Researcher: The site on this rhodanese domain-containing protein from Thermodesulfovibrio mixes greasy methionines with charged side chains. How can a nanobody cover the former while giving the latter polar partners?

The target sequence is: MLDPDLGTIMVEEFKKITGKIPPNMIILDVRDSEKTQMGIIKGAKNIPVNELKDRLNELPKDKEIVVHCATGMRAEMAYNILKEAGYNVKFLDAIIQIKKGGKYTITEN

The starting nanobody, numbered sequentially, is: QVQLVESGGGLVQAGGSLRLSCAASGFTEPIKHLYWYRQAPGKEREWVAAILPAKNIAEYADSVKGRFTISRDNAKNTVYLQMNSLKPEDTAVYYCYVFDGRDYWGQGTQVTVSA

Predicted complex (target, then binder):
Amino acid sequence: MLDPDLGTIMVEEFKKITGKIPPNMIILDVRDSEKTQMGIIKGAKNIPVNELKDRLNELPKDKEIVVHCATGMRAEMAYNILKEAGYNVKFLDAIIQIKKGGKYTITEN
Amino acid sequence: QVQLVESGGGLVQAGGSLRLSCAASGFTEPIKHLYWYRQAPGKEREWVAAILPAKNIAEYADSVKGRFTISRDNAKNTVYLQMNSLKPEDTAVYYCYVFDGRDYWGQGTQVTVSA
């Protein structure tokens, strides 16, 4: 399991928080918006990574932001944007497939 | 010593092609993600392309989709950016980038596309 101090969230912890999102956390889906039509994790917010710098005001600084995408690559880009802007952030470094209703499968990278 | 070294930049006329290389060395674990960014004079650094080398999955910024291709050498820790149909707006210093607990940037390679 990866050390969460390295910017990543462990897959087991991601599964736990997506089952019931804690009130001090936000799940941020940075996939292109068209992909969320095929499914989004219940309660997650979608901001495509290419829009994120212009939409930071939609995100609270007093909550932990957990970022995911489909492969981990866009999530890592978003992590760096948010970290530089002073947010408390981690990202999922995994391949995730999300179905309608918000159920998903994960394969670690 | 961790190193990212870009090469392959140069001057090319619009419509032309260049192939950039990013040679990576000194990492203690296999690189999970490698990114190309670029920075034009007076502009912020912007993402261009990314690759997940272990699975050969690539992603691209909309501005370069269909023109640029990121790939890797199966036998080497080297990633390429093939740039086709170049436009003057592609003029920038191109950087490769890896995050591995820390940010690692190459020194950059200049690409200049003349009208």
């Amino acid at each position: 399991m990866l050390d969460p101090d390295l910017g990543t969230i462990m897959v087991e912890e991601f599964k736990k928080i997506t089952g019931k999102i804690p009130p001090n956390m936000i799940i941020l889906d940075v996939r292109d918006s068209e992909k969320t039509q095929m499914g989004i994790i219940k309660g997650a917010k979608n901001i495509p990574v290419n829009e994120l710098k212009d939409r930071l005001n939609e995100l609270p600084k007093d909550k932990e932001i957990v970022v995911h995408c489909a492969t981990g690559m866009r999530a890592e880009m978003a992590y760096n944007i948010l970290k530089e802007a002073g947010y408390n952030v981690k990202f999922l470094d995994a391949i995730i497939q999300i179905k309608k209703g918000g159920k998903y499968t994960i394969t670690e990278n | 010593q961790v190193q990212l070294v870009e090469s392959g930049g140069g001057l090319v006329q619009a419509g032309g092609s260049l192939r950039l290389s990013c040679a990576a060395s000194g990492f203690t674990e296999p690189i999970k993600h490698l990114y190309w960014y670029r920075q034009a004079p007076g502009k912020e650094r912007e993402w261009v392309a990314a690759i997940l080398p272990a699975k050969n999955i690539a992603e691209y910024a909309d501005s370069v989709k269909g023109r640029f291709t990121i790939s890797r050498d199966n036998a080497k820790n080297t990633v390429y950016l093939q740039m086709n149909s170049l436009k003057p707006e592609d003029t920038a210093v191109y950087y490769c980038y890896v995050f591995d607990g820390r940010d690692y940037w190459g020194q950059g390679t200049q690409v200049t596309v003349s009208a």

Modeller: All structures and binding effects here come from computation rather than measurement. Initially, the binder's CDR1 and CDR2 surround the target's helical Met73, while CDR3 lies along Glu76, Tyr79 and Asn80. Each step is compared with the parent sequence, the best so far.

Researcher: What happens with isoleucine in place of both Glu59 in CDR2 and Asp103 in CDR3?

Modeller: The design ranks far worse, with no reliable pose. Glu59 hydrogen-bonds to the target's Thr71 and forms a salt bridge with Arg74, while Asp103 only grazes the target. Losing Glu59's polar bonds is the likelier cause.

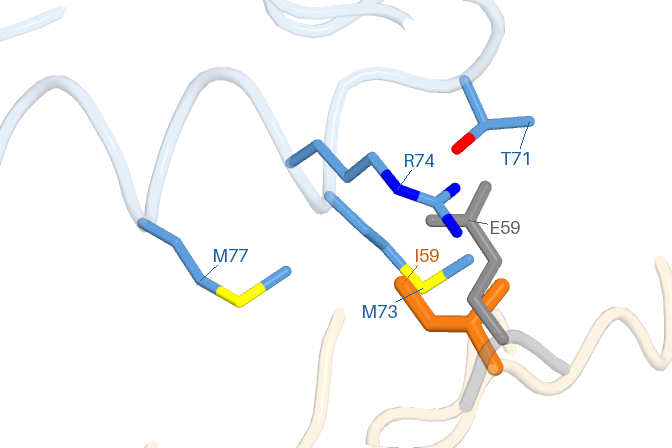
Isoleucine in place of Glu59 near Thr71, Met73 and Arg74, with the old side chain gray, the new orange and target residues blue. Here and below, any dashes link polar atoms that lie close in one sampled model; a bond that most other predictions lack is treated as absent in the text.

Researcher: And arginine in place of both Glu29 in CDR1 and Lys55 in CDR2?

Modeller: This is predicted to strengthen binding, and becomes the parent sequence. Glu29 has no steady partner, whereas Arg29 pairs with the target's acidic Asp3 and touches Leu6. Arg55 keeps lysine's contact with the target's Ile95, adding hydrogen bonds to Asn109 and the Glu108 backbone. Either mutation could be responsible.

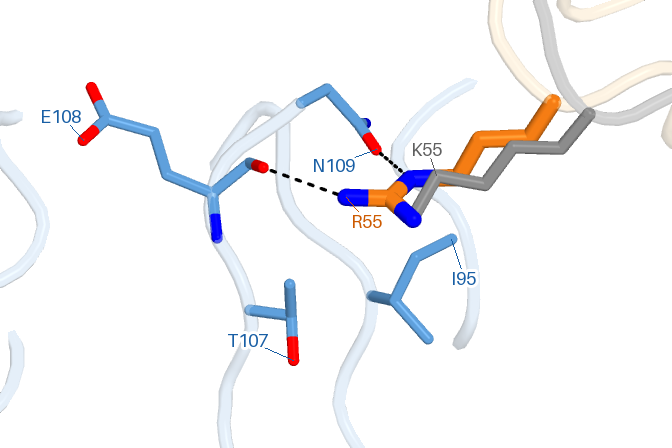
Arginine in place of Lys55, near Ile95, Glu108 and Asn109.

Researcher: What about phenylalanine in place of Tyr97 in CDR3?

Modeller: The ranking holds about level, so tyrosine stays. Without the hydroxyl, the hydrogen bond to the target's Asn80 disappears, suggesting that bond contributes little.

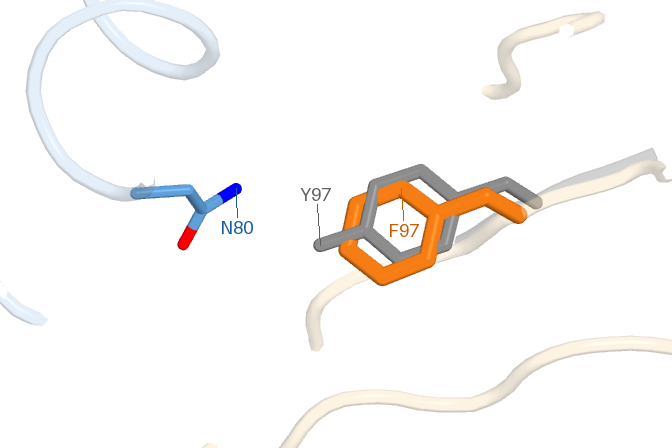
Phenylalanine in place of Tyr97, beside Asn80.

Researcher: Tryptophan in place of Phe99, also in CDR3?

Modeller: It ranks better and is carried forward. Like phenylalanine, it lies against the target's Glu76, Tyr79 and Asn80, but it also reaches Lys83 and hydrogen-bonds to the Leu6 backbone. The indole's extra surface and NH donor plausibly explain the gain.

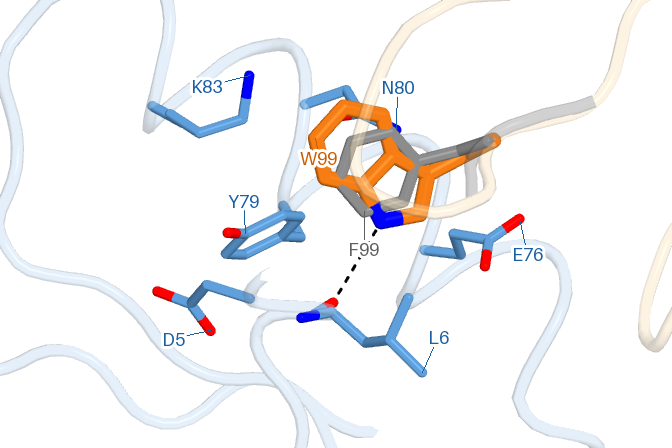
Tryptophan in place of Phe99, among Leu6, Glu76, Tyr79, Asn80 and Lys83.

Researcher: How about serine in place of Ala54 in CDR2, with histidine in place of Asp103?

Modeller: Predicted binding strengthens, and both join the parent sequence. Position 54 has no steady contact either way. His103 rests against the target's Asn80, which aspartate only brushes. That may help, but the mutations are not separated.

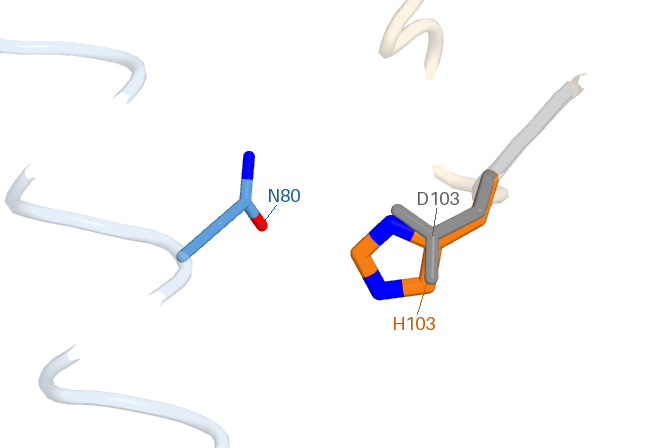
Histidine in place of Asp103, beside Asn80.

Researcher: Glycine in place of Ala58 in CDR2?

Modeller: The ranking is essentially unchanged, and alanine stays. Neither residue engages the target steadily, although neighboring Glu59 gains contact with the target's Arg74.

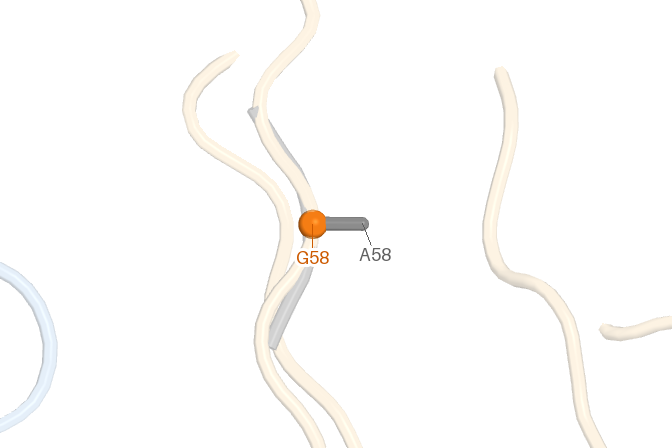
Glycine in place of Ala58, with no target residue close enough to draw.

Researcher: What about asparagine in place of His33 in CDR1, and glycine in place of Asn56 in CDR2?

Modeller: Together they rank far worse. His33 lies against the target's Gly72 and Met73 and hydrogen-bonds to Glu76 and Asp93; asparagine keeps only the Met73 contact. Position 56 has no steady partner either way, so suspicion falls on position 33.

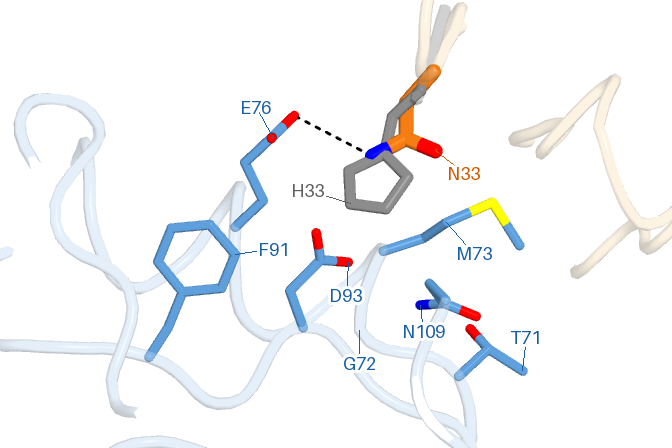
Asparagine in place of His33, near Gly72, Met73, Glu76 and Asp93.

Researcher: Methionine in place of Arg29, with serine in place of Tyr97?

Modeller: That is predicted to weaken binding greatly. Uncharged methionine loses the salt bridge to the target's Asp3, and little serine loses touch with Asn80. Since phenylalanine is tolerated at 97, the missing charge or ring probably matters more than the hydrogen bond.

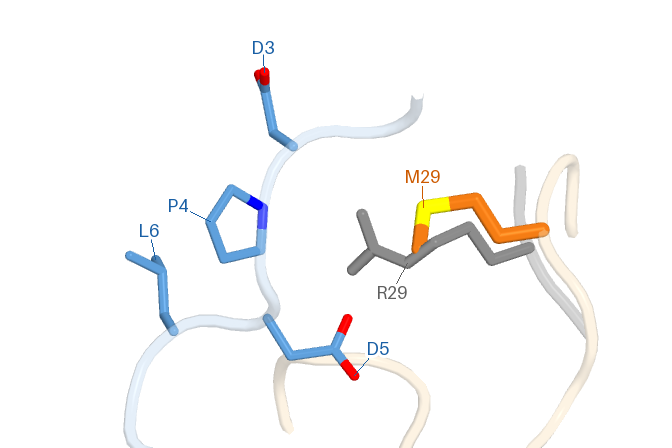
Methionine in place of Arg29, near Asp3 and Pro4.

Researcher: Within CDR1, lysine in place of His33 and leucine in place of Tyr35?

Modeller: This ranks far worse, and no dependable complex emerges. Tyr35 lies across the target's Met73, Glu76 and Met77, hydrogen-bonding to Glu76 and the Met73 backbone. Leucine cannot make those bonds, and flexible lysine may replace histidine's ring poorly.

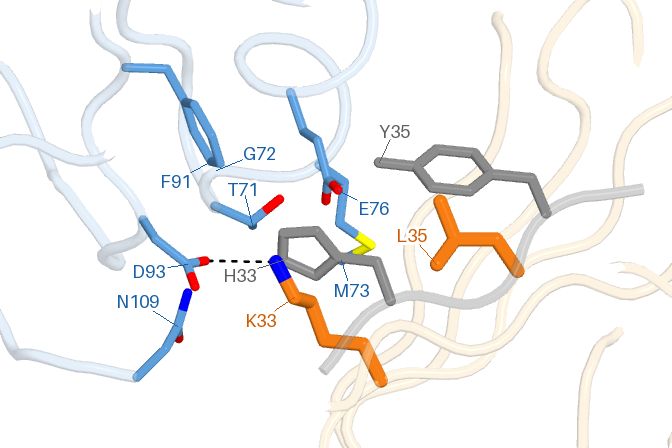
Lysine in place of His33 and leucine in place of Tyr35, near Met73, Glu76 and Asp93.

Researcher: Phenylalanine in place of Ala50 in CDR2, plus lysine in place of Trp99?

Modeller: Predicted binding weakens sharply, and the pose is uncertain. Ala50 already touches the target's Met73, so a ring may not fit, while lysine gives up tryptophan's broad face against the helix. Either could be the cause.

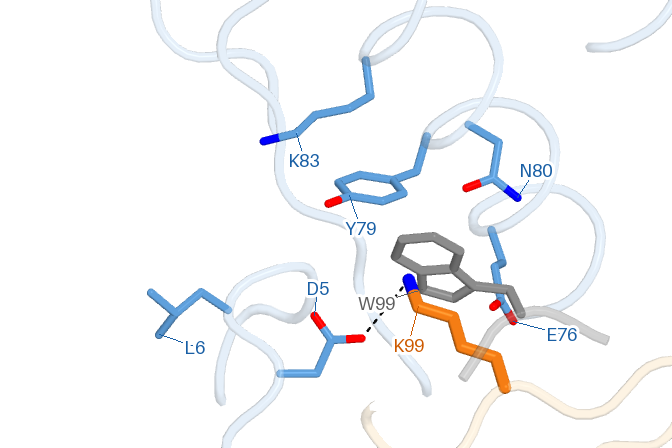
Lysine in place of Trp99, near Leu6, Glu76, Tyr79 and Asn80.

Researcher: Isoleucine in place of Leu52 in CDR2, and threonine in place of Asp100 in CDR3?

Modeller: The pair ranks worse. Isoleucine keeps the target's Met73 but trades Asn109 for Thr71, and threonine loses aspartate's faint contact with Pro4 and Leu6. The binder's Trp99 also loses its hydrogen bond to Leu6, so small shifts may add up.

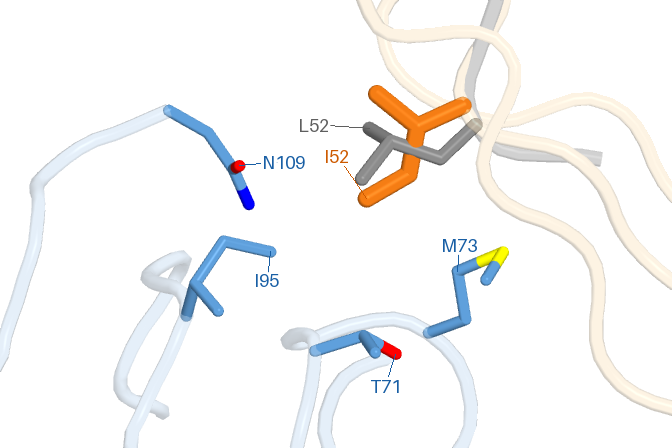
Isoleucine in place of Leu52, near Thr71, Met73 and Asn109.

Researcher: Lysine in place of Arg29, with glutamate in place of Ile57 in CDR2?

Modeller: They rank far worse, without a trustworthy pose. Lysine preserves the charge that pairs with the target's Asp3. Ile57 only skims Thr71, Met73 and Ile95, but an acid may be unwelcome in those largely nonpolar surroundings. The contacts do not settle it.

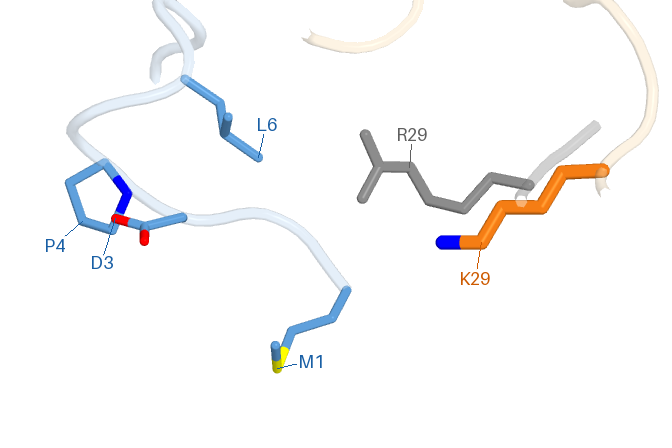
Lysine in place of Arg29, near Asp3 and Pro4.

Researcher: What does asparagine in place of His33 do alone?

Modeller: It is enough to weaken predicted binding greatly. Again the hydrogen bonds to the target's Glu76 and Asp93 vanish, and the binder's Arg29, Leu52 and Trp99 each lose a contact. Histidine apparently bridges the two acids and helps seat the surrounding loops.

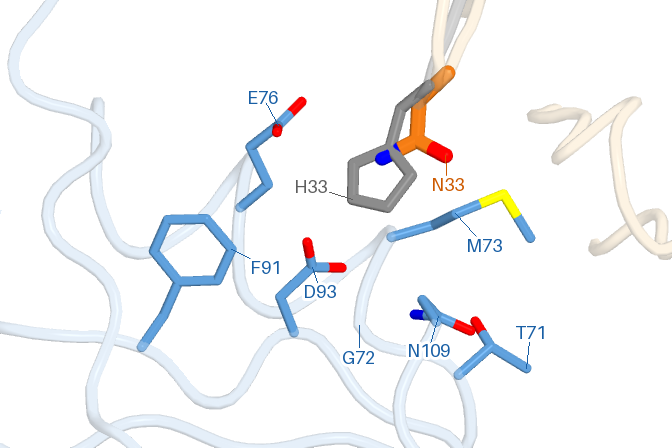
Asparagine in place of His33, near Met73, Glu76 and Asp93.

Researcher: And aspartate in place of Tyr35?

Modeller: The design ranks far worse, with no convincing placement. Aspartate removes the ring covering the target's methionines and the hydroxyl bonding to Glu76, and probably repels that glutamate too.

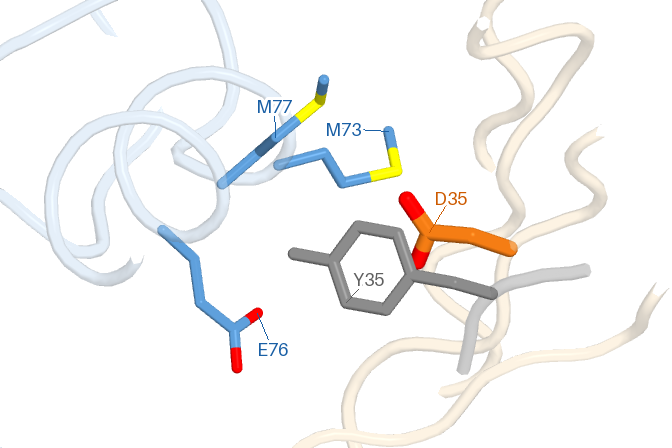
Aspartate in place of Tyr35, near Met73, Glu76 and Met77.

Researcher: Arginine in place of Trp99, with asparagine in place of Asp100?

Modeller: They rank about the same, so the parent sequence stands. Arginine keeps the hydrogen bond to the target's Leu6 backbone and contact with Tyr79, adding a salt bridge to Glu76. Asn100 has no steady partner. The new bridge may offset losses, including the one between the binder's Lys32 and the target's Asp93.

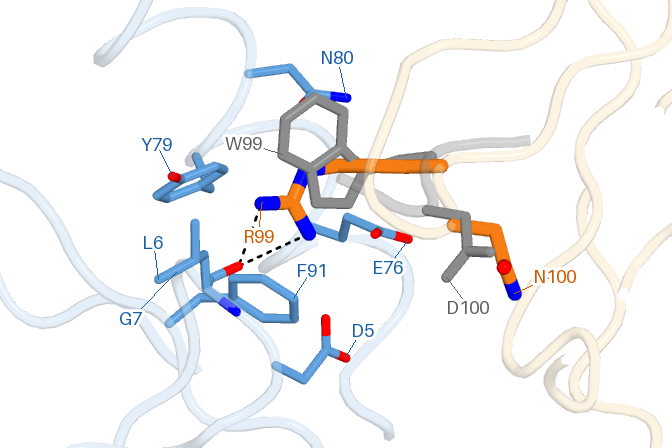
Arginine in place of Trp99 and asparagine in place of Asp100, near Leu6, Glu76 and Tyr79.

Researcher: Isoleucine in place of Tyr35, and phenylalanine in place of Leu52?

Modeller: Binding is predicted to weaken greatly, and the pose is unresolved. Isoleucine cannot supply tyrosine's hydrogen bonds, and phenylalanine may crowd the target's Met73, though their effects are not separated.

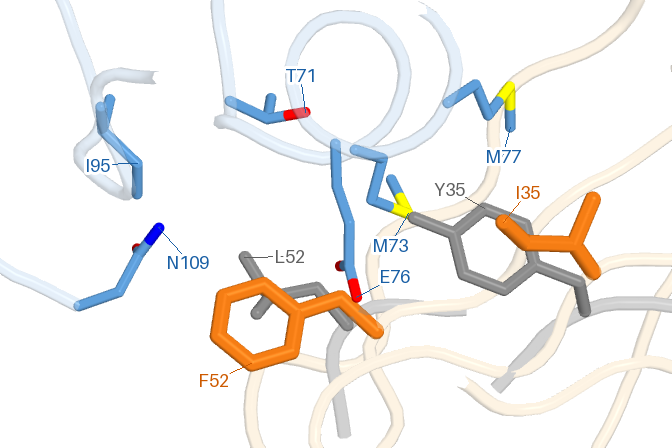
Isoleucine in place of Tyr35 and phenylalanine in place of Leu52, near Met73, Glu76 and Asn109.

Researcher: Which design comes out best?

Modeller: The one carrying Arg29, Ser54, Arg55, Trp99 and His103, which ranks far better than the start and has a confidently predicted interface.

Its sequence is: QVQLVESGGGLVQAGGSLRLSCAASGFTRPIKHLYWYRQAPGKEREWVAAILPSRNIAEYADSVKGRFTISRDNAKNTVYLQMNSLKPEDTAVYYCYVWDGRHYWGQGTQVTVSA

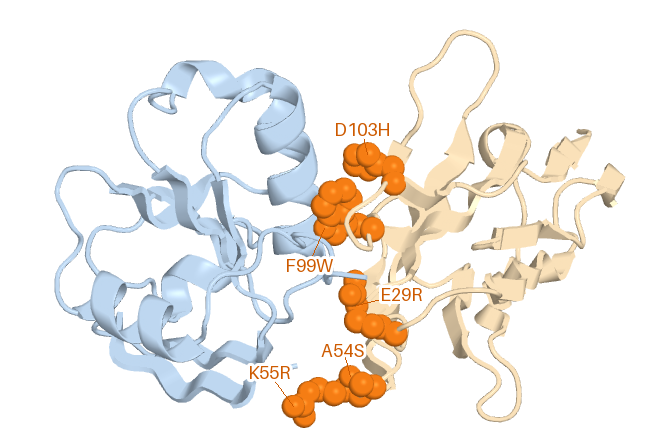
The final complex, with the target pale blue, the binder pale orange and side chains differing from the start as orange spheres.

Researcher: So what does this target want from a binder?

Modeller: The predictions favor a core of His33, bridging the target's Glu76 and Asp93, and Tyr35, covering Met73 and Met77 while hydrogen-bonding. Replacing either alone is very costly. Around them, the favored design has Ala50 and Leu52 against the target's Met73, Glu59 paired with Arg74, and Lys32 with Asp93. At the edges, it has Arg29 for the target's Asp3, Arg55 for Glu108 and Asn109, and rings at 97 and 103 beside Asn80. Position 99 seems to suit a large, flat hydrogen-bond donor, tryptophan or possibly arginine.

The predictions argue against asparagine at 33 and an acid at 35. On the weaker evidence of paired mutations, they also disfavor aliphatic residues at 35, bulky rings at 50 or 52, an acid at 57, and removing the charge at 29 or 59.